Mutational Analysis of a Minibinder Against a Fur-Family Regulator

The starting design was a 65-residue minibinder, with an N-terminal loop and two helices, directed against a ferric uptake regulator of the Fur family from Cellulosilyticum.

Target sequence: MADGKKLRYSQQRERIYEYLLSSKEHHPSAEMVYDALRSEIQGLSLGTVYRNLRLLEDLGKIRRVASHQGIDRYDSCCSDHVHFFCQSCGYIENVPKADIEKIRAAVPLGSSYQLFKLDLTLTGLCSKCTIKEITKE

Starting binder sequence: PPPFVEWSEEDEAQFAREFAELGQRMRREAGPNMTPEQERAFKARLFKRRDEFLDEFEEYVRRRQ

Here is the predicted structure of the unmutated complex.
Amino acid sequence: MADGKKLRYSQQRERIYEYLLSSKEHHPSAEMVYDALRSEIQGLSLGTVYRNLRLLEDLGKIRRVASHQGIDRYDSCCSDHVHFFCQSCGYIENVPKADIEKIRAAVPLGSSYQLFKLDLTLTGLCSKCTIKEITKE
Amino acid sequence: PPPFVEWSEEDEAQFAREFAELGQRMRREAGPNMTPEQERAFKARLFKRRDEFLDEFEEYVRRRQ
Repeated sequence: MADGKKLRYSQQRERIYEYLLSSKEHHPSAEMVYDALRSEIQGLSLGTVYRNLRLLEDLGKIRRVASHQGIDRYDSCCSDHVHFFCQSCGYIENVPKADIEKIRAAVPLGSSYQLFKLDLTLTGLCSKCTIKEITKE
Repeated sequence: PPPFVEWSEEDEAQFAREFAELGQRMRREAGPNMTPEQERAFKARLFKRRDEFLDEFEEYVRRRQ
């Protein structure tokens, strides 16, 4: 192993995961993670970031968000929750205090089905973009 | 999915280069004048192709062990 010159692959993966945990309200893309960490991790490439994100997703530690648009945004929280997506600026956030159990119970599935996961994304304008529309008028 | 395989520095460098070349090639083929809808569709195709490329490269490395 390259002693003292750069992070090992597993250390890079751990640093990427730590970054996602600290940035969970921002839901970064692979490119955002790369841009944030490239000055900190010697020799980091976008491909390496992508590979580590894919592994973290396969291990169930993170998941992809807002998939209806096919974008590569990531969430470090793998429990069910509700996201809000701003269609104007692309901001994604968790909706706090959403009662996931009540939402799950409202899904009209028959007793022969098993539900393992619920993904719900609300689409609209965030507060900043809503203010812009109001001020524009 | 196959177990994760630790790569040599040479394989990591090759992956990084080919990953970048794949993205560059796909962007050249898509062209510079995309509507927002076309850009979203392109990004979805790029993301999917990158997943496939990673699978292919992991297999390539595994077969050479």

The binder lay mainly along the target helix that includes Leu46 to Leu55. From its N-terminal loop, Phe4 rested on target Tyr9 and Leu55, while Val5 and Trp7 met target Arg51. Its first helix placed Phe15 and Phe19 over target Gly47. Its second helix ran from target Gly70, past Tyr50, to Arg54 and Arg64, where it formed salt bridges.

All structures and binding effects described here were computed, not measured, and may be mistaken. Every mutation was made in the binder, and each variant was built from and compared with the best design up to that point, termed the reference.

(1) Glu12→Tyr changed a first-helix residue that only grazed target Tyr9 and Arg51. Predicted affinity decreased sharply relative to the starting design. The variant could not be placed on the target with confidence, and the slight contacts of the original glutamate did not explain so large an effect.

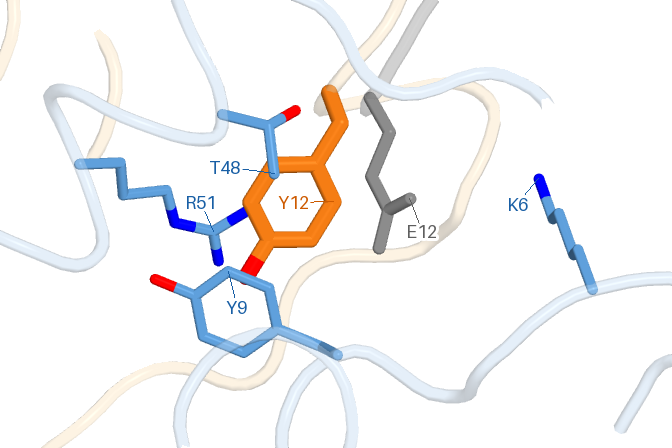
Glu12→Tyr overlaid on the earlier pose near target Tyr9 and Arg51, with the old side chain in gray, the new one in orange and target residues in blue. Throughout, dashed lines are the polar contacts of just the one model drawn; the text goes by what most predictions agree on, which may be fewer bonds.

(2) Trp7→Phe/Phe19→Met altered the loop residue lying against target Arg51 and the first-helix ring covering target Leu46, Gly47 and Tyr50. With both in place, modelled binding was much weaker, and no reliable pose emerged. Each mutation reduced the aromatic surface at an existing contact, but their effects could not be separated.

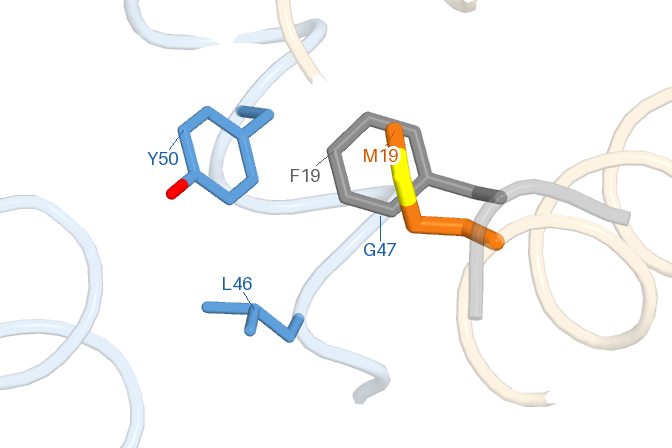
Phe19→Met beside target Leu46, Gly47 and Tyr50.

(3) Trp7→Lys replaced the indole resting on target Arg51 with a flexible, positively charged chain. For this variant, computed affinity fell steeply, and the binding mode became uncertain. An indole offers arginine a broad, electron-rich face, whereas lysine would probably have removed that surface and brought like charges together.

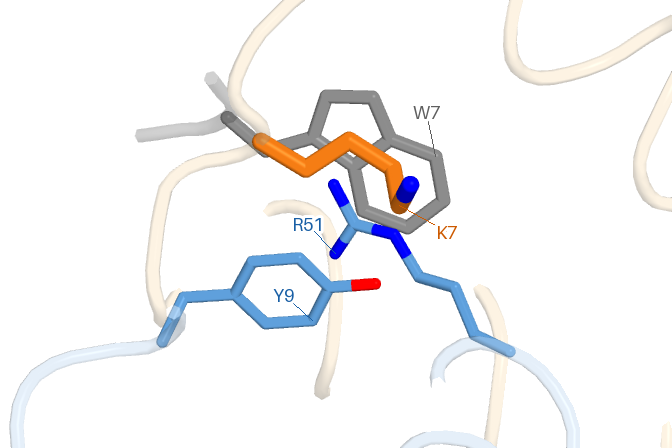
Trp7→Lys overlaid on the earlier pose near target Tyr9 and Arg51.

(4) Ala16→Asn lengthened a first-helix side chain that had scarcely reached target Ser45. Predicted affinity went up, and the variant became the reference. Asn16 formed hydrogen bonds with target Ser45 and Thr48, including one to the Thr48 backbone. Its amide, which can both donate and accept hydrogen bonds, appeared to satisfy polar groups near the start of the target helix that a methyl group could not.

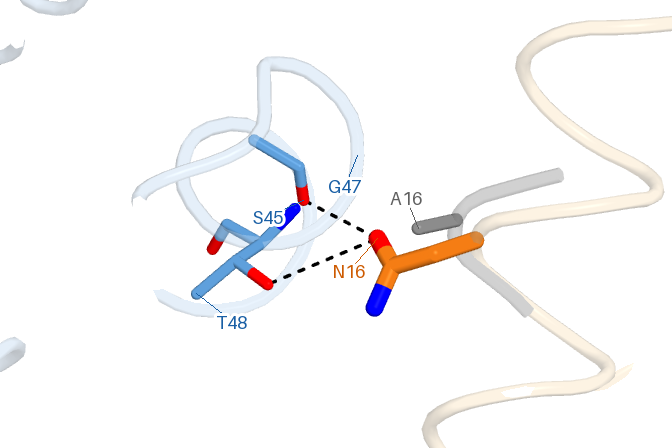
Ala16→Asn beside target Ser45, Gly47 and Thr48.

(5) Phe15→Ser removed the first-helix ring that sat on target Gly47. With this mutation, binding was expected to be far poorer, and the model gave no dependable complex. Glycine leaves a flat patch on a helix that a large side chain can cover closely, and serine was probably too small and polar to do so.

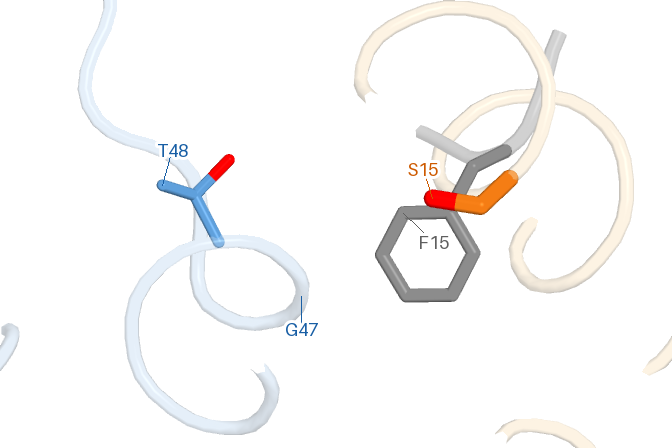
Phe15→Ser beside target Gly47 and Thr48.

(6) Glu12→Phe/Leu54→Met changed a glutamate that, in this reference, formed a salt bridge with target Arg51, and a second-helix leucine lying against target Arg51 and Arg54. Predicted affinity decreased greatly, leaving no trustworthy pose. The loss of the charge pair, the exchange of a branched side chain for a more flexible one, or both could have been responsible.

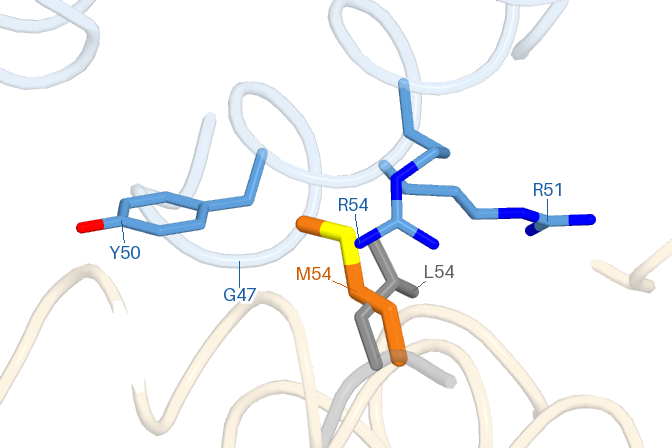
Leu54→Met overlaid on the earlier pose near target Tyr50, Arg51 and Arg54.

(7) Glu58→Ile replaced a second-helix residue that formed a salt bridge with target Arg54. With isoleucine in place, modelled binding was stronger, and this variant became the reference. Ile58 made only marginal contact with target Arg54, but binder Leu54 now also packed against target Tyr50. The salt bridge may have been dispensable because binder Asp51 and Asp55 already paired with that arginine, and the gain may have reflected a better-seated helix.

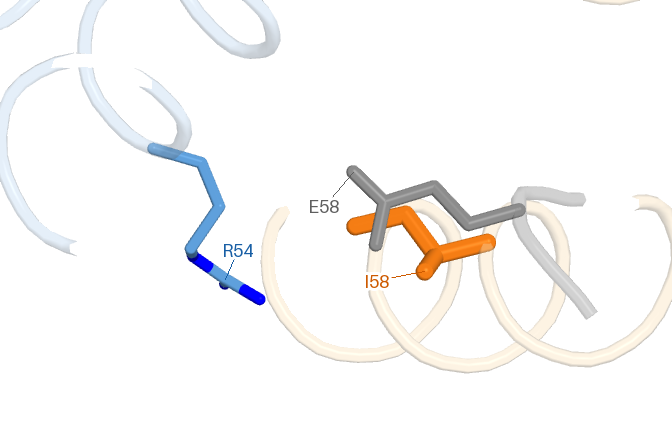
Glu58→Ile beside target Arg54.

(8) Phe19→Trp enlarged the ring that covered target Leu46, Gly47 and Tyr50. Computed affinity fell markedly. Trp19 kept the first two contacts but lost target Tyr50. Binder Phe15 gained a contact with target Arg51, while binder Leu54 lost target Tyr50 and binder Arg50 lost a salt bridge it had made with target Glu31. The larger ring seemed to have shifted the binder and loosened the packing around the tyrosine.

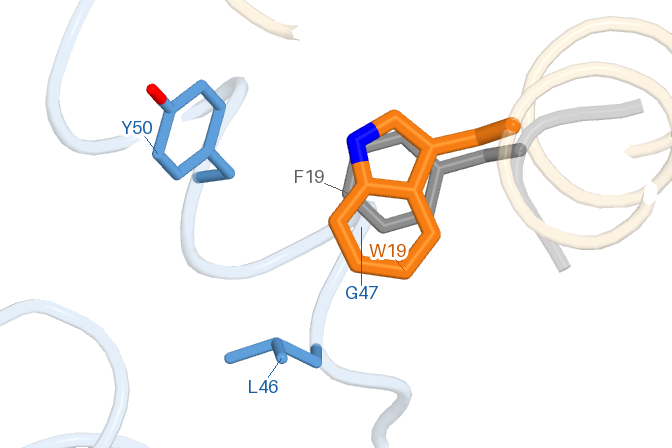
Phe19→Trp beside target Leu46, Gly47 and Tyr50.

(9) Ala44→Ser added a hydroxyl to the second-helix residue resting on Gly70 in a target loop. Predicted affinity stayed about the same, and the reference was retained. Ser44 preserved the contact and added a hydrogen bond to the target Gly70 backbone, while binder Asn16 lost its bond to the target Thr48 backbone. The two changes may have offset each other.

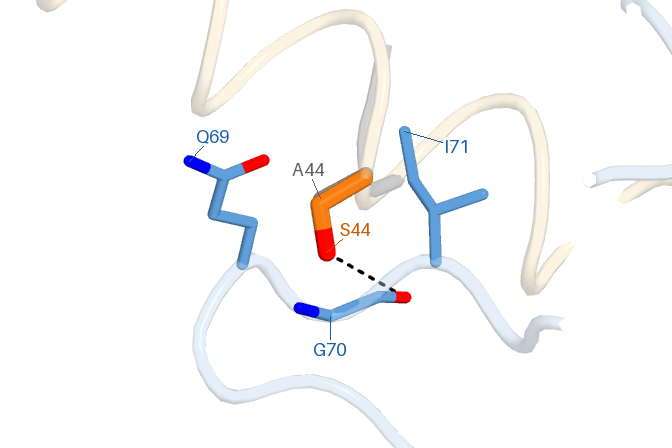
Ala44→Ser beside target Gln69, Gly70 and Ile71.

(10) Asp51→Val/Leu54→Met altered the aspartate that bridged target Arg54 and Arg64, together with the leucine lying against target Tyr50, Arg51 and Arg54. Binding was expected to be much poorer, and no pose was well supported. Valine could not have maintained the salt bridges, but methionine had now appeared in two unfavorable pairs, so neither mutation could be singled out.

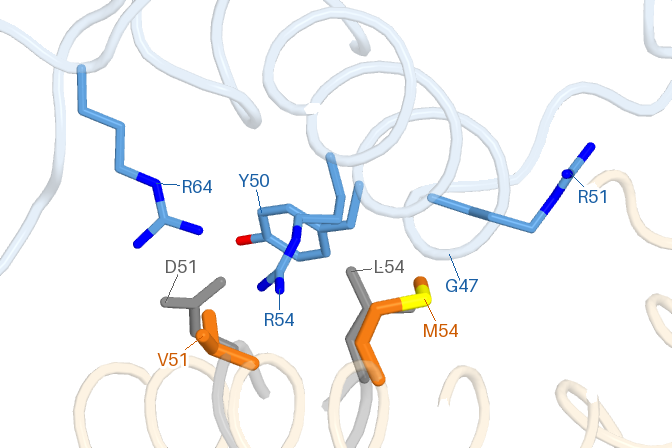
Asp51→Val/Leu54→Met beside target Tyr50, Arg51, Arg54 and Arg64.

(11) Glu12→Pro replaced a residue that by now packed against target Tyr9 as well as pairing with target Arg51. Predicted affinity decreased severely, and the binder's placement was unresolved. Proline lacks a backbone amide hydrogen and has little reach, so it may have distorted the first helix while giving up both contacts.

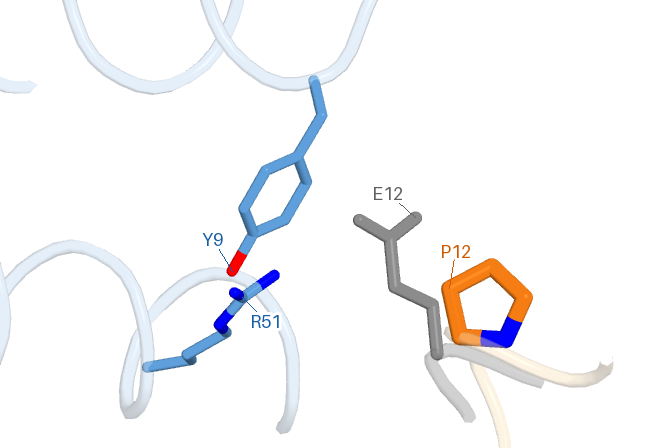
Glu12→Pro overlaid on the earlier pose near target Tyr9 and Arg51.

(12) Asp11→Glu/Glu12→Tyr changed two first-helix neighbors, the first without a persistent target contact and the second engaging target Tyr9 and Arg51. With this pair in place, modelled binding was stronger, and both mutations were carried forward. Glu11 still made no lasting contact, Tyr12 packed against both target residues, and binder Glu6 gained a salt bridge with target Arg13. A phenol ring plausibly suited these aromatic and cationic partners. Yet Glu12→Tyr alone had been strongly unfavorable in the starting design, so the result may have depended on Glu11, on the previously acquired Asn16 and Ile58, or on their combination.

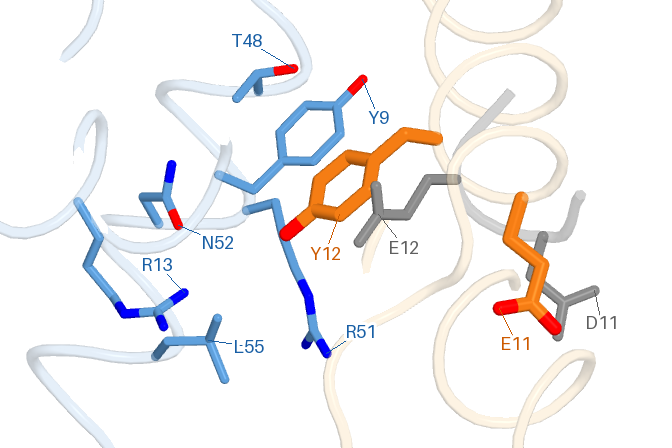
Asp11→Glu/Glu12→Tyr beside target Tyr9, Arg13 and Arg51.

(13) Asn16→Ser/Asp55→Pro altered the asparagine hydrogen-bonded to target Ser45 and Thr48, and a second-helix aspartate paired with target Arg54. For this variant, computed affinity fell sharply, with no credible pose. Serine may have been too short to preserve the hydrogen bonds, and proline removed a charge and could have kinked the helix. Their shares in the loss were unknown.

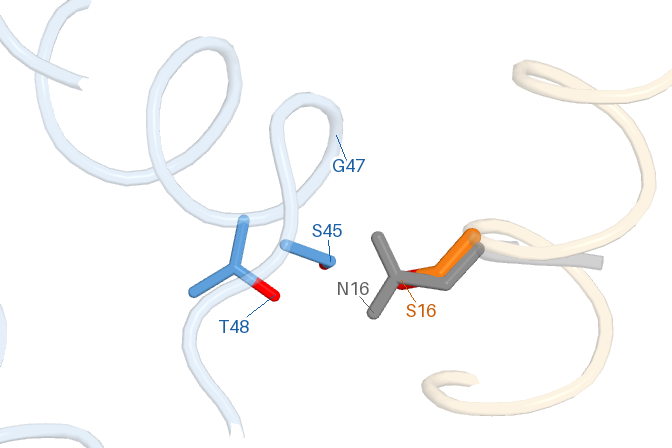
Asn16→Ser overlaid on the earlier pose near target Ser45, Gly47 and Thr48.

(14) Ile58→Pro changed a residue that only brushed target Arg51 and Arg54. Predicted affinity went down substantially, and the complex could not be modelled reliably. With so little direct contact at stake, the likelier cause was disruption of the second helix close to binder Leu54 and Asp55.

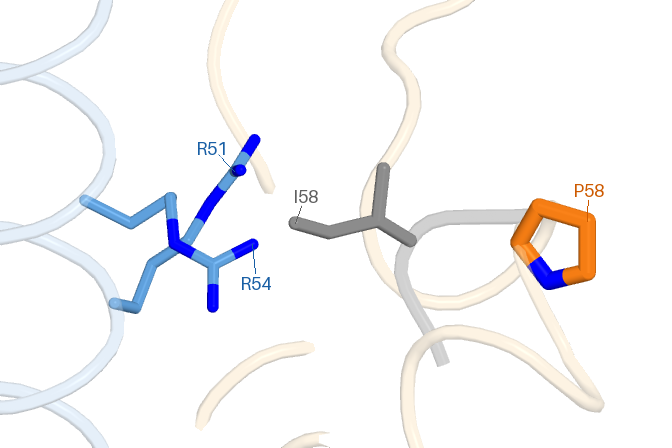
Ile58→Pro overlaid on the earlier pose near target Arg51 and Arg54.

(15) Asp51→Glu added one methylene group to the side chain that bridged target Arg54 and Arg64. Binding was expected to be far poorer, and the pose became indeterminate. Because the charge was unchanged, the result suggested that the site required the shorter reach of aspartate to position a carboxylate between the two arginines.

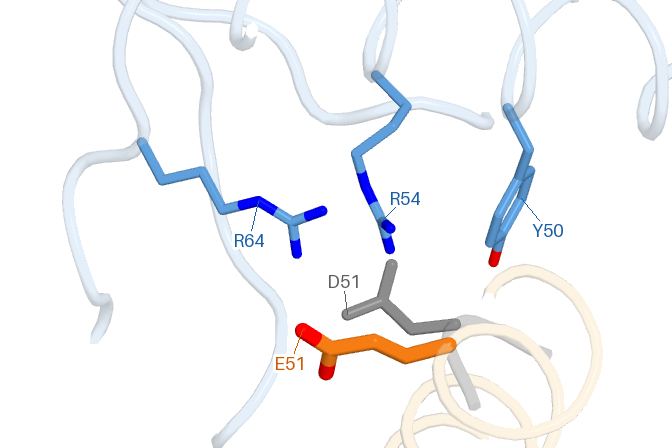
Asp51→Glu overlaid on the earlier pose near target Tyr50, Arg54 and Arg64.

(16) Glu6→Tyr/Phe47→Ile changed the loop glutamate paired with target Arg13 and the second-helix ring lying against target Tyr50, Ile71 and Asp72. Predicted affinity decreased greatly, and no convincing complex was obtained. The variant gave up a charge and exchanged a flat ring for a shorter, branched side chain, and either change might have accounted for the loss.

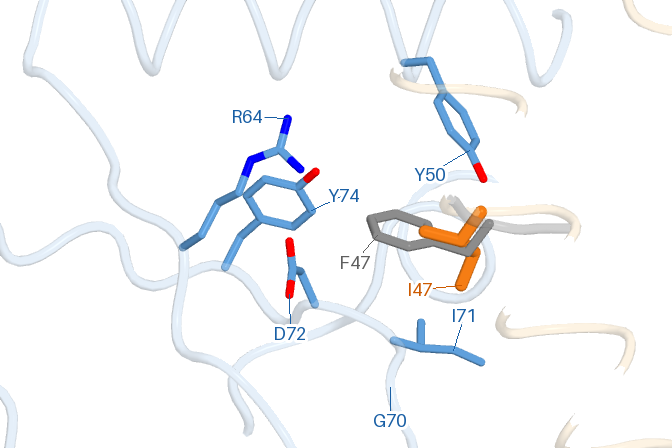
Phe47→Ile overlaid on the earlier pose near target Tyr50, Ile71 and Asp72.

(17) Arg50→Met replaced the second-helix arginine that paired with target Glu31 and packed against target Tyr50. With methionine in place, modelled binding was much weaker. Met50 formed no salt bridge and hardly reached the tyrosine. Binder Lys43 took over the pairing with target Glu31, and binder Arg40 gained a hydrogen bond to target Gln69, but these did not compensate. Arginine's value probably lay in supplying both charge and packing from a single position.

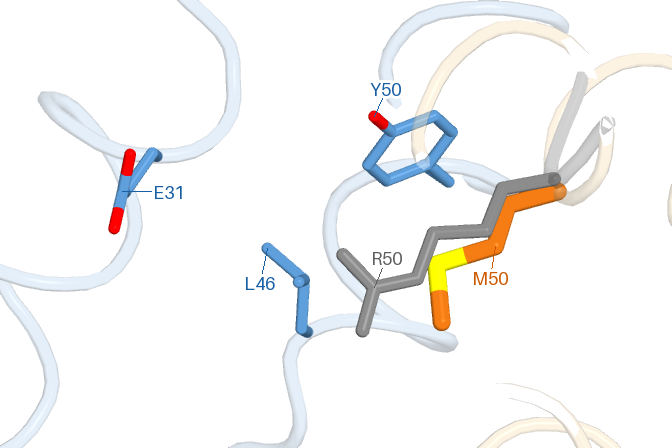
Arg50→Met beside target Glu31, Leu46 and Tyr50.

(18) Phe47→Met substituted a flexible nonpolar chain for the ring contacting target Tyr50, Ile71 and Asp72. Computed affinity fell, although less than for the other unfavorable variants. Met47 retained only the contact with target Ile71. Hydrophobicity alone thus seemed insufficient, and the breadth of the ring was probably needed to span the target helix and the adjacent loop.

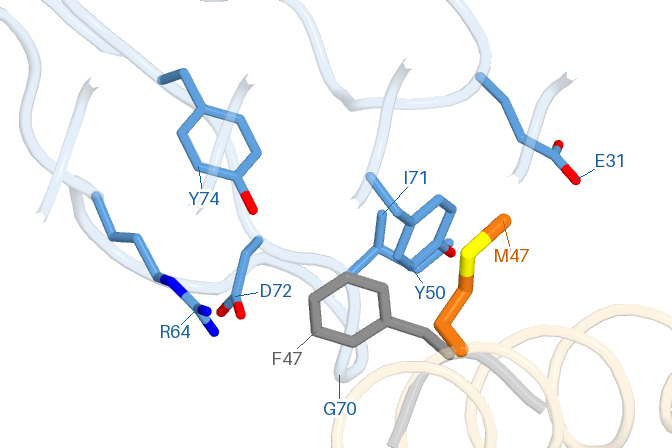
Phe47→Met beside target Tyr50, Ile71 and Asp72.

(19) Leu54→Glu introduced a negative charge where the leucine packed against target Tyr50, Arg51 and Arg54. Predicted affinity went down steeply, and the binder found no well-defined position. Despite the two nearby arginines, this site appeared to favor nonpolar packing against the tyrosine ring and the arginine side chains, where a carboxylate would be costly to desolvate.

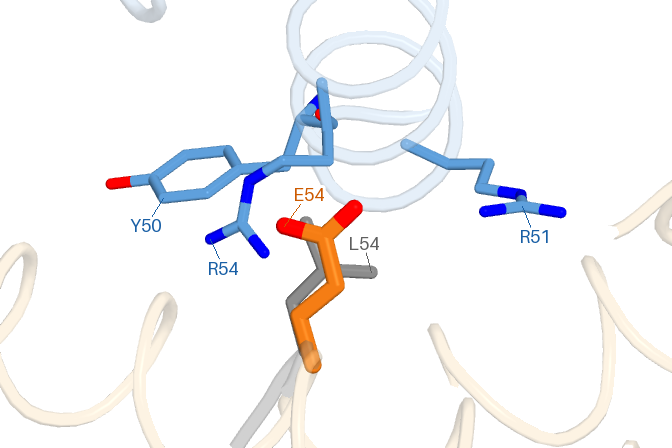
Leu54→Glu overlaid on the earlier pose near target Tyr50, Arg51 and Arg54.

The best design overall was variant 12, which differed from the start by Asp11→Glu/Glu12→Tyr/Ala16→Asn/Glu58→Ile. It was predicted to bind far better than the starting design, and its interface was modelled with confidence.

Final binder sequence: PPPFVEWSEEEYAQFNREFAELGQRMRREAGPNMTPEQERAFKARLFKRRDEFLDEFIEYVRRRQ

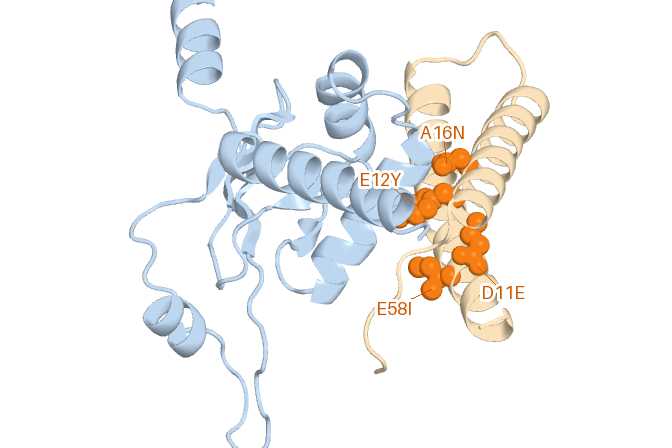
The final complex, with the target in pale blue, the binder in pale orange and the side chains that differ from the start as orange spheres.

Taken together, the predictions favored a binder that covered the target helix around Gly47, Tyr50 and Arg51 with closely fitted aromatic and nonpolar side chains. On the binder, these were Phe15 and Phe19 over the glycine, Trp7 against the arginine, Leu54 across the tyrosine and neighboring arginines, and Phe47 between the tyrosine and the target Ile71 loop. Binder Tyr12 joined this group only in a background containing Glu11, Asn16 and Ile58.

Around this core, the models favored specific polar partners: binder Asn16 for target Ser45 and Thr48, binder Arg50 for target Glu31 and Tyr50, and binder Asp51 for target Arg54 and Arg64. Binder Glu6 and Asp55 added salt bridges, although neither was tested alone. Binder position 44 accepted either alanine or serine, and position 58 fared better with isoleucine than with glutamate.

The changes the predictions disfavored were shrinking the aromatic contacts, enlarging Phe19 to tryptophan, lengthening Asp51, neutralizing Arg50, placing lysine at position 7 or glutamate at position 54, and introducing proline into the helices. Although the target surface was rich in arginine, the predictions favored acidic side chains only at the right position and length, and often preferred a ring or a nonpolar chain against it.